# Fitting a two-helix minibinder to a bacterial nucleotidyltransferase domain

A phenylalanine on a target helix, with a tyrosine and a valine one turn along, marked the site on this bacterial polymerase beta nucleotidyltransferase domain-containing protein. All structures and binding outcomes here were computed, and none was measured.

Target sequence: MNKKRQILSALESYFIHKAEIYHIDMVFLYGSWAAGLPKIESDVDIAVVFDKEMGREELFEIITTLSLELTNLLKIETDVLYIDEEFSKPMLYYNAIVHGVPVYIKSFTRYVDKRLYAIYQMEDFSIFGSRWQAEILERRMEKLNKVNSQEPEDRIQEPE

Starting binder: SREEMIEGYERDVALFEGILRVLRGRLAAERDSRKRERIERDIAIIQRLLAEAQRKLAEVKAQ

Backbone model:
Amino acid sequence: MNKKRQILSALESYFIHKAEIYHIDMVFLYGSWAAGLPKIESDVDIAVVFDKEMGREELFEIITTLSLELTNLLKIETDVLYIDEEFSKPMLYYNAIVHGVPVYIKSFTRYVDKRLYAIYQMEDFSIFGSRWQAEILERRMEKLNKVNSQEPEDRIQEPE
Amino acid sequence: SREEMIEGYERDVALFEGILRVLRGRLAAERDSRKRERIERDIAIIQRLLAEAQRKLAEVKAQ
């Protein structure tokens, strides 16, 4: 067992109560916990899609609140990724949506759209990536590894 | 573990079956031939993923 199952159950219960308050449409557990390969002290990685457009200040407050509340709930550092409608980080979002575990879905039809979109984005990336693979992938991996968090998220974000 | 793999594949199968239900409903309601072709391609992608998950589930269970 079964720390992963405990985490999943706690996340599911939390978002049943909180998703409407925070305008959340979908939540995914991703990263090492979703893959079943966590290390001792691995962060919990959560990705969130909202059901409406949000201003920058409101978004920051919700993301920060989710991170703090979930860290307290799980007793494990919890990082929250915002999945934007422009799909600005397609490799990261694909990993969360396609390889992650959905822990909350409000609109299943929007989930279907997001999943198909993520798949198509990665097919297009693979085609172009085969031509520009070394430089584009290196820069994208460096960006994932060096984002402002200063904390690696089990190798799907930047190193410090 | 084997039990975690079975749970994961069962979750995937249920998820893909749900996606297919949505897509088949869209296809049934769509009259434009180009949009129908796109929905049919989407269905084929998900059917392939479902078949793969089902095969992996059967392999683990045959253990």
């Amino acid at each position: 067992m079964n720390k992963k199952r405990q985490i999943l159950s706690a996340l599911e219960s939390y978002f049943i109560h909180k998703a409407e308050i925070y305008h959340i449409d979908m939540v995914f557990l991703y990263g090492s916990w979703a893959a079943g390969l966590p290390k001792i002290e691995s962060d919990v990685d959560i990705a969130v899609v909202f059901d409406k457009e949000m201003g920058r200040e409101e978004l920051f407050e919700i993301i920060t609140t989710l991170s703090l509340e979930l860290t307290n709930l799980l007793k494990i550092e919890t990082d929250v990724l915002y999945i934007d409608e422009e799909f600005s980080k397609p490799m990261l979002y694909y990993n969360a949506i396609v390889h992650g575990v959905p822990v909350y879905i409000k609109s299943f039809t929007r989930y279907v759209d997001k999943r198909l979109y993520a798949i198509y984005q990665m097919e297009d990336f693979s085609i172009f990536g085969s031509r520009w693979q070394a430089e584009i992938l290196e820069r994208r991996m460096e960006k994932l590894n060096k984002v402002n968090s200063q904390e690696p998220e089990d190798r799907i974000q930047e190193p410090e | 573990s084997r039990e975690e793999m079975i749970e994961g594949y069962e979750r995937d199968v249920a998820l893909f079956e749900g996606i297919l239900r949505v897509l088949r409903g869209r296809l049934a309601a769509e009259r434009d031939s180009r949009k129908r072709e796109r929905i049919e391609r989407d269905i084929a992608i998900i059917q392939r993923l479902l078949a793969e998950a089902q095969r992996k589930l059967a392999e683990v269970k045959a253990q």

The binder's first helix lay along that patch, the target's F108, Y111 and V112, while its second met the target's L116 and Y120. Each round modified the best design so far, called the parent sequence.

## The second helix at L116 and Y120

Round 1 replaced D with L at position 42, which sharply reduced predicted binding in this binder. The aspartate, on the second helix, had rested against the target's L116 and Y120 and hydrogen-bonded to the tyrosine. Leucine cannot make that bond, which may explain why the variant could not be placed reliably.

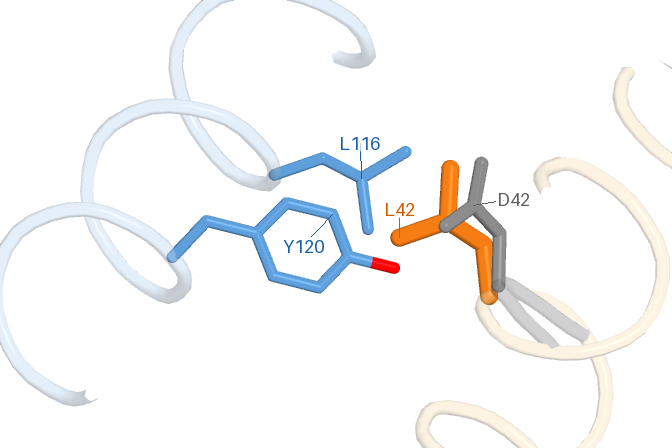
D to L at position 42, overlaid on the earlier pose near Y120 and L116, with the old side chain gray, the new one orange and target residues blue. The close-ups each come from a single predicted structure, whose polar contacts are dashed; the text goes by what most predictions agree on, which may be fewer bonds.

Once I was replaced with F at position 46 in round 2, the modelled interaction was strengthened. Isoleucine had contacted the target's L116, and the ring also reached R115. That broader nonpolar surface apparently outweighed the loss of contacts from the binder's F16 to R115 and I45 to Y120. This became the parent sequence.

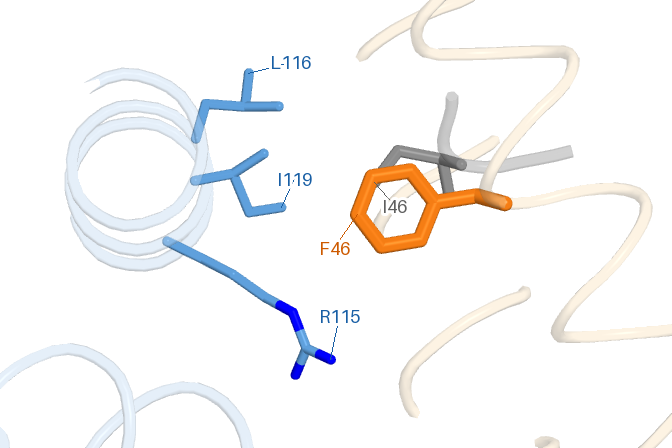
I to F at position 46, beside target R115, L116 and I119.

Round 3 combined G to D at position 18, F to T at position 46 and E to D at position 52. The predicted verdict was a badly impaired binder. D18 leaned on the target's F108 and position 52 stayed clear, but the small, polar T46 only grazed L116. The pose shifted, restoring the F16 and I45 contacts while loosening the first helix from the target's P102, Y111 and V112. Losing the ring was a plausible cause, though it was not isolated.

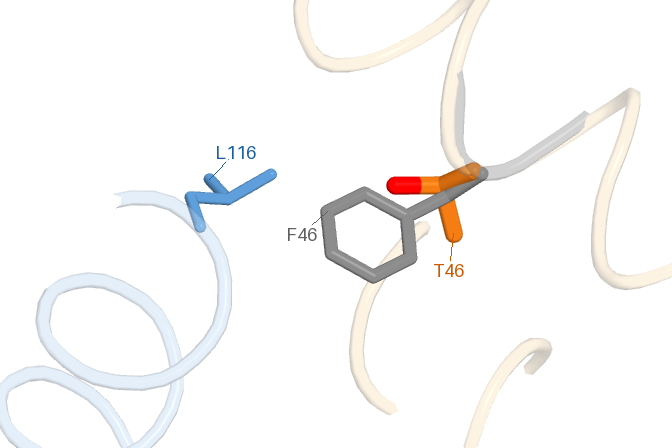
F to T at position 46 near target L116, with the old binder overlaid on the new pose.

## The first helix, from P102 to D113

Round 4, with S to Q at position 1, L to M at position 15 and E to R at position 52, gave a weaker predicted binder than the parent sequence. Positions 1 and 52 never settled against the target, and methionine met P102, F108 and Y111 just as leucine had. The contacts did not explain the drop.

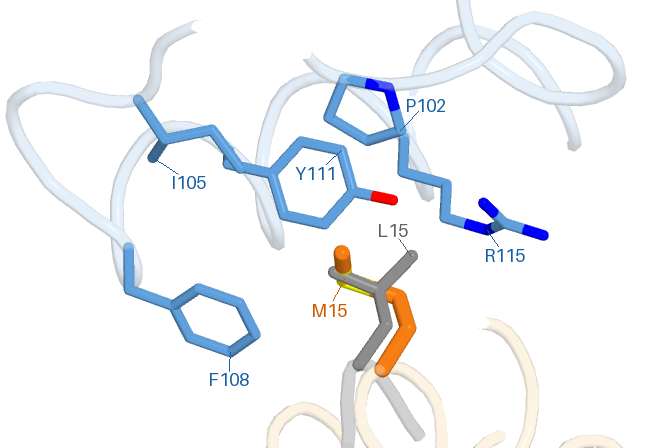
L to M at position 15, among target P102, F108 and Y111.

In round 5, R to A at position 26 greatly reduced modelled binding. The arginine had formed a salt bridge with the target's D113, beyond the end of the nonpolar patch. Alanine has neither the reach nor the charge for this, and no dependable pose emerged, suggesting that the ion pair anchored the first helix.

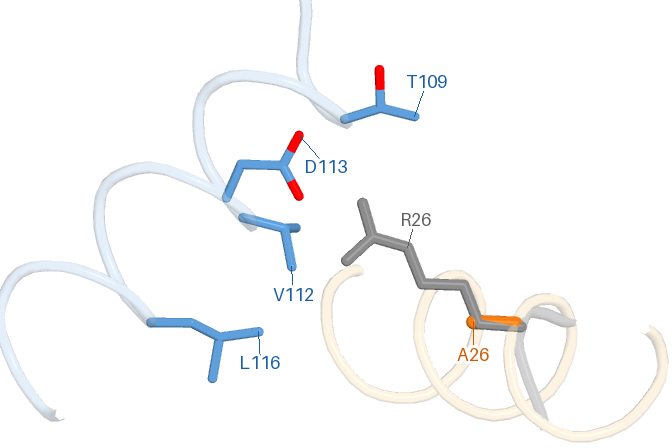
R to A at position 26, overlaid on the earlier pose near target T109 and D113.

Once round 6 introduced M to E at position 5, L to V at position 15 and R to E at position 38, the predicted interaction was undermined. The shorter valine kept the target's Y111 but lost P102 and F108. On the second helix, E38 gave up the arginine's contact with Y120, while position 5 stayed unengaged. Either loss could have contributed.

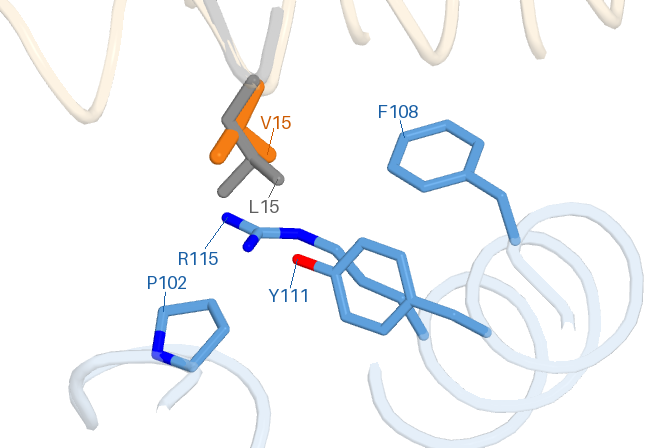
L to V at position 15, near target P102, F108 and Y111.

Round 7 tried G to D at position 18 alone, and the computed verdict was a roughly equivalent binder. Aspartate lay against the target's F108, which glycine had only brushed, but the pose moved and the binder's L15 left P102. The changes may have cancelled out, and the parent sequence stayed.

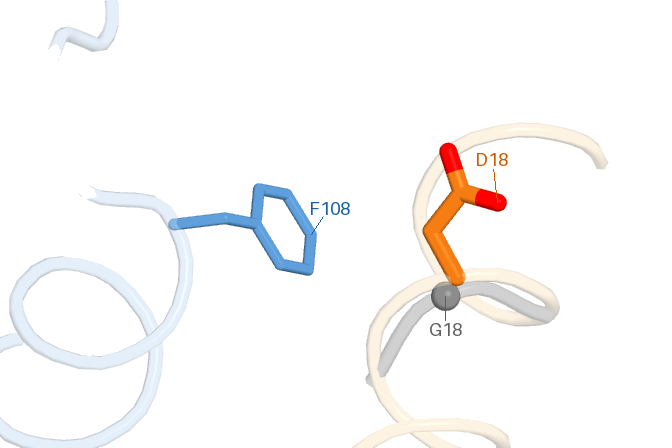
G to D at position 18, beside target F108.

## The rim and the F108 patch

The round 8 variant, R to H at position 41, was predicted to bind about as effectively as the parent sequence. The second-helix arginine had paired with the target's E123, which the shorter, mostly neutral histidine scarcely reached. That salt bridge seemed dispensable, so this variant was no loss but no gain, and was not kept.

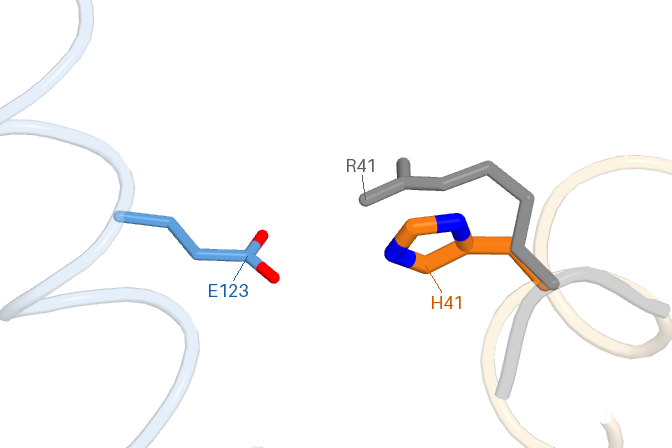
R to H at position 41, near target E123.

In round 9, L to F at position 15 severely reduced predicted binding. Leucine had nestled among the target's P102, F108 and Y111, whereas phenylalanine yielded no trustworthy pose. The rigid ring was probably too bulky for that space.

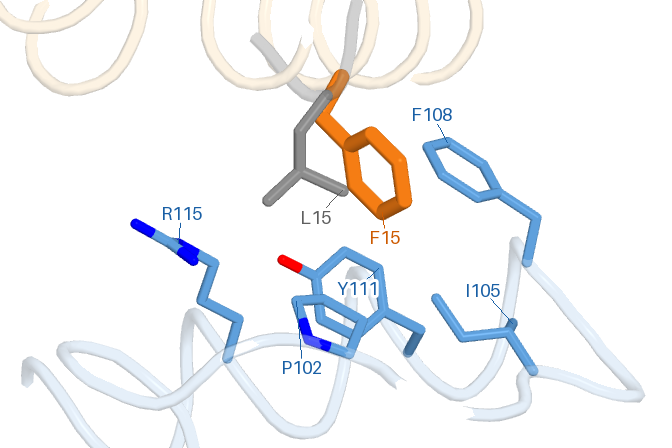
L to F at position 15, among target P102, F108 and Y111.

With E replaced by F at position 59 in round 10, the modelled interaction was essentially preserved. Neither side chain, late in the second helix, held on to the target. A new contact between the binder's E4 and the target's N2 brought no clear benefit, and the parent sequence stood.

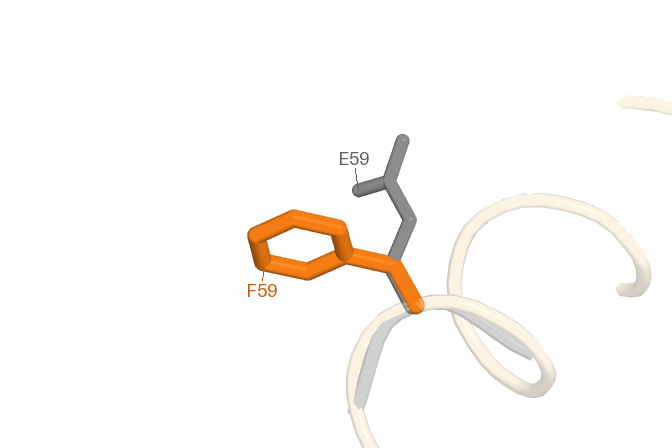
E to F at position 59, with the old binder overlaid on the new pose and no target residue close enough to draw.

Round 11 brought together E to Y at position 4, M to I at position 5 and L to F at position 15. The predicted verdict was a heavily impaired binder, with no reliable placement. E4 had only skimmed the target's N2 and M5 had no lasting partner. F15 had failed similarly alone, making it the likeliest cause.

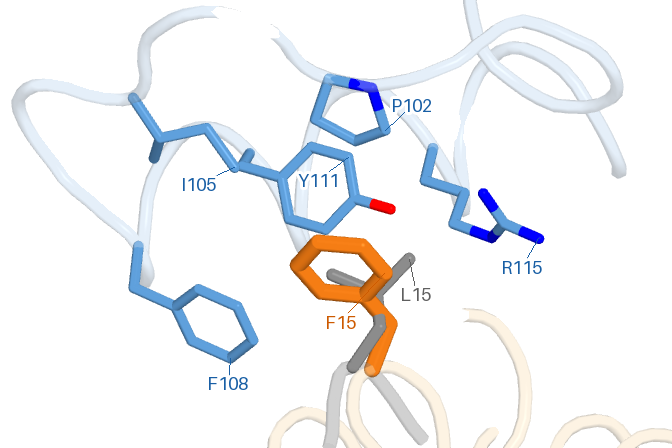
L to F at position 15 in the combined variant, near target P102, F108 and Y111.

## Near the binder's ends

Round 12, M to F at position 5, gave about as effective a predicted binder as the parent sequence. Like methionine, the ring found no persistent partner. The binder's V22 picked up the target's T109, to little apparent effect, and the replacement was not kept.

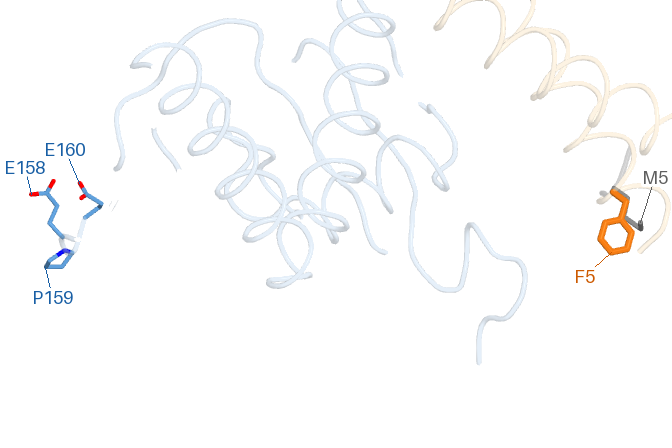
M to F at position 5, with target E158, P159 and E160.

In round 13, V to I at position 60 did not appreciably alter computed binding. Both residues lacked any stable target contact, so the extra carbon presumably had nothing to bury against. The parent sequence was retained.

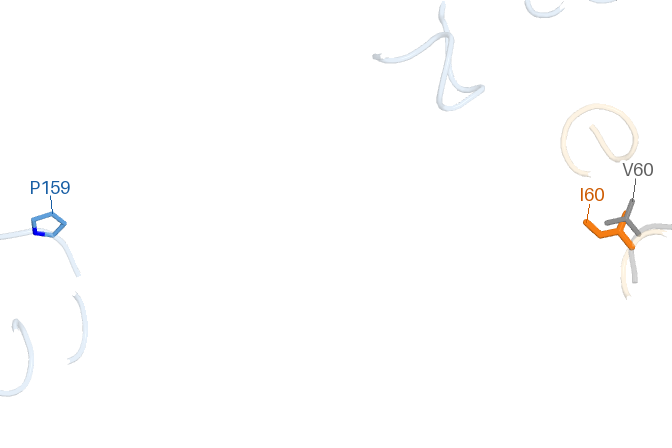
V to I at position 60, with target P159.

## Around F108 and R115

Once round 14 made G to D at position 18, L to Q at position 49 and A to V at position 53, the predicted interaction was strengthened. D18 met the target's F108, Q49 lightly touched R115 and I119 where leucine had been unengaged, and position 53 stayed clear. In a shifted pose, the binder's I45 and F46 gained I119, and E4 gained N2. That closer fit may have helped, but no single replacement could be credited, and D18 alone had been neutral. All three entered the parent sequence.

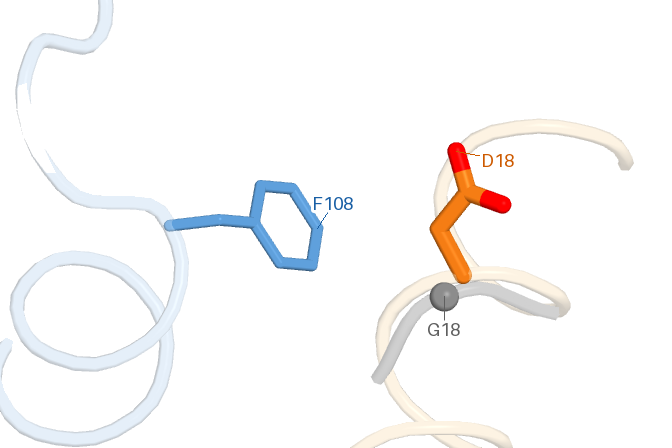
G to D at position 18 in the combined variant, beside target F108.

Round 15 combined I to V at position 19, V to T at position 22 and D to Y at position 42. The modelled verdict was a greatly impaired binder that could not be positioned with confidence. I19 had covered the target's F108, Y111 and V112, V22 had met F108 and V112, and D42 had hydrogen-bonded to Y120. Shortening one nonpolar side chain, making another polar and swapping the carboxylate for a ring could each have hurt.

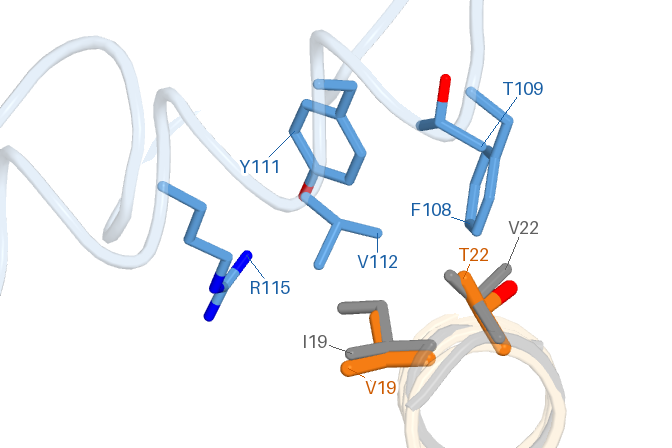
I to V at position 19 and V to T at position 22, overlaid on the earlier pose near target F108, Y111 and V112.

The round 16 variant, F to L at position 16, was a stronger predicted binder than the parent sequence. Both side chains merely grazed the target's R115, but the binder's I19 now contacted that arginine and Q49 hydrogen-bonded to it. The smaller leucine probably made room for its neighbours, and it was kept.

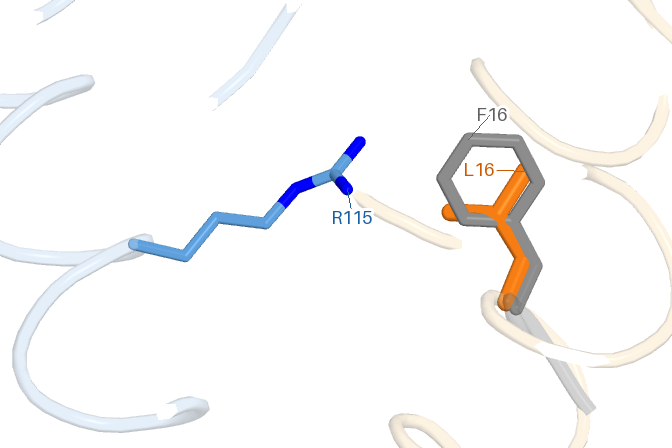
F to L at position 16, near target R115.

## The whole interface

The best design carried L16, D18, F46, Q49 and V53. It was predicted to bind far better than the start, with a confidently modelled interface.

Final binder: SREEMIEGYERDVALLEDILRVLRGRLAAERDSRKRERIERDIAIFQRQLAEVQRKLAEVKAQ

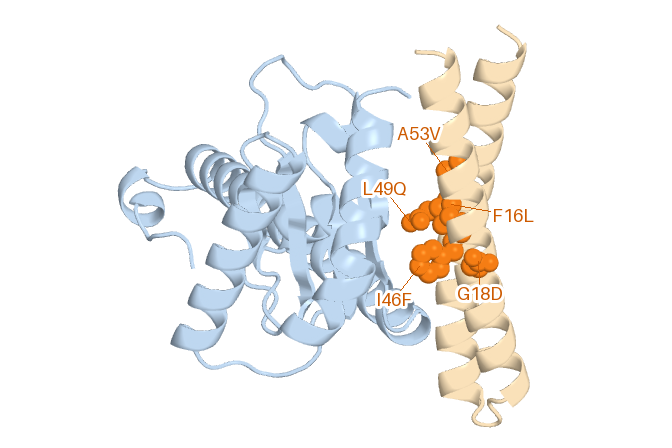
The final complex, with the target pale blue, the binder pale orange and side chains that differ from the start as orange spheres.

The predictions favored a nonpolar first-helix face, with the binder's L15, I19, V22 and L23 covering the target's P102, F108, Y111 and V112. On either flank they favored polar anchors: R26 pairing with the target's D113, and D42 hydrogen-bonding to Y120. Around the target's R115, L116 and I119, they preferred an aromatic ring at binder position 46, with leucine rather than phenylalanine at 16 and, less certainly, glutamine at 49.

They argued against removing either anchor or putting phenylalanine at position 15, where every variant lacking leucine fared worse. Extra nonpolar bulk at binder positions 5, 59 and 60 offered no predicted gain.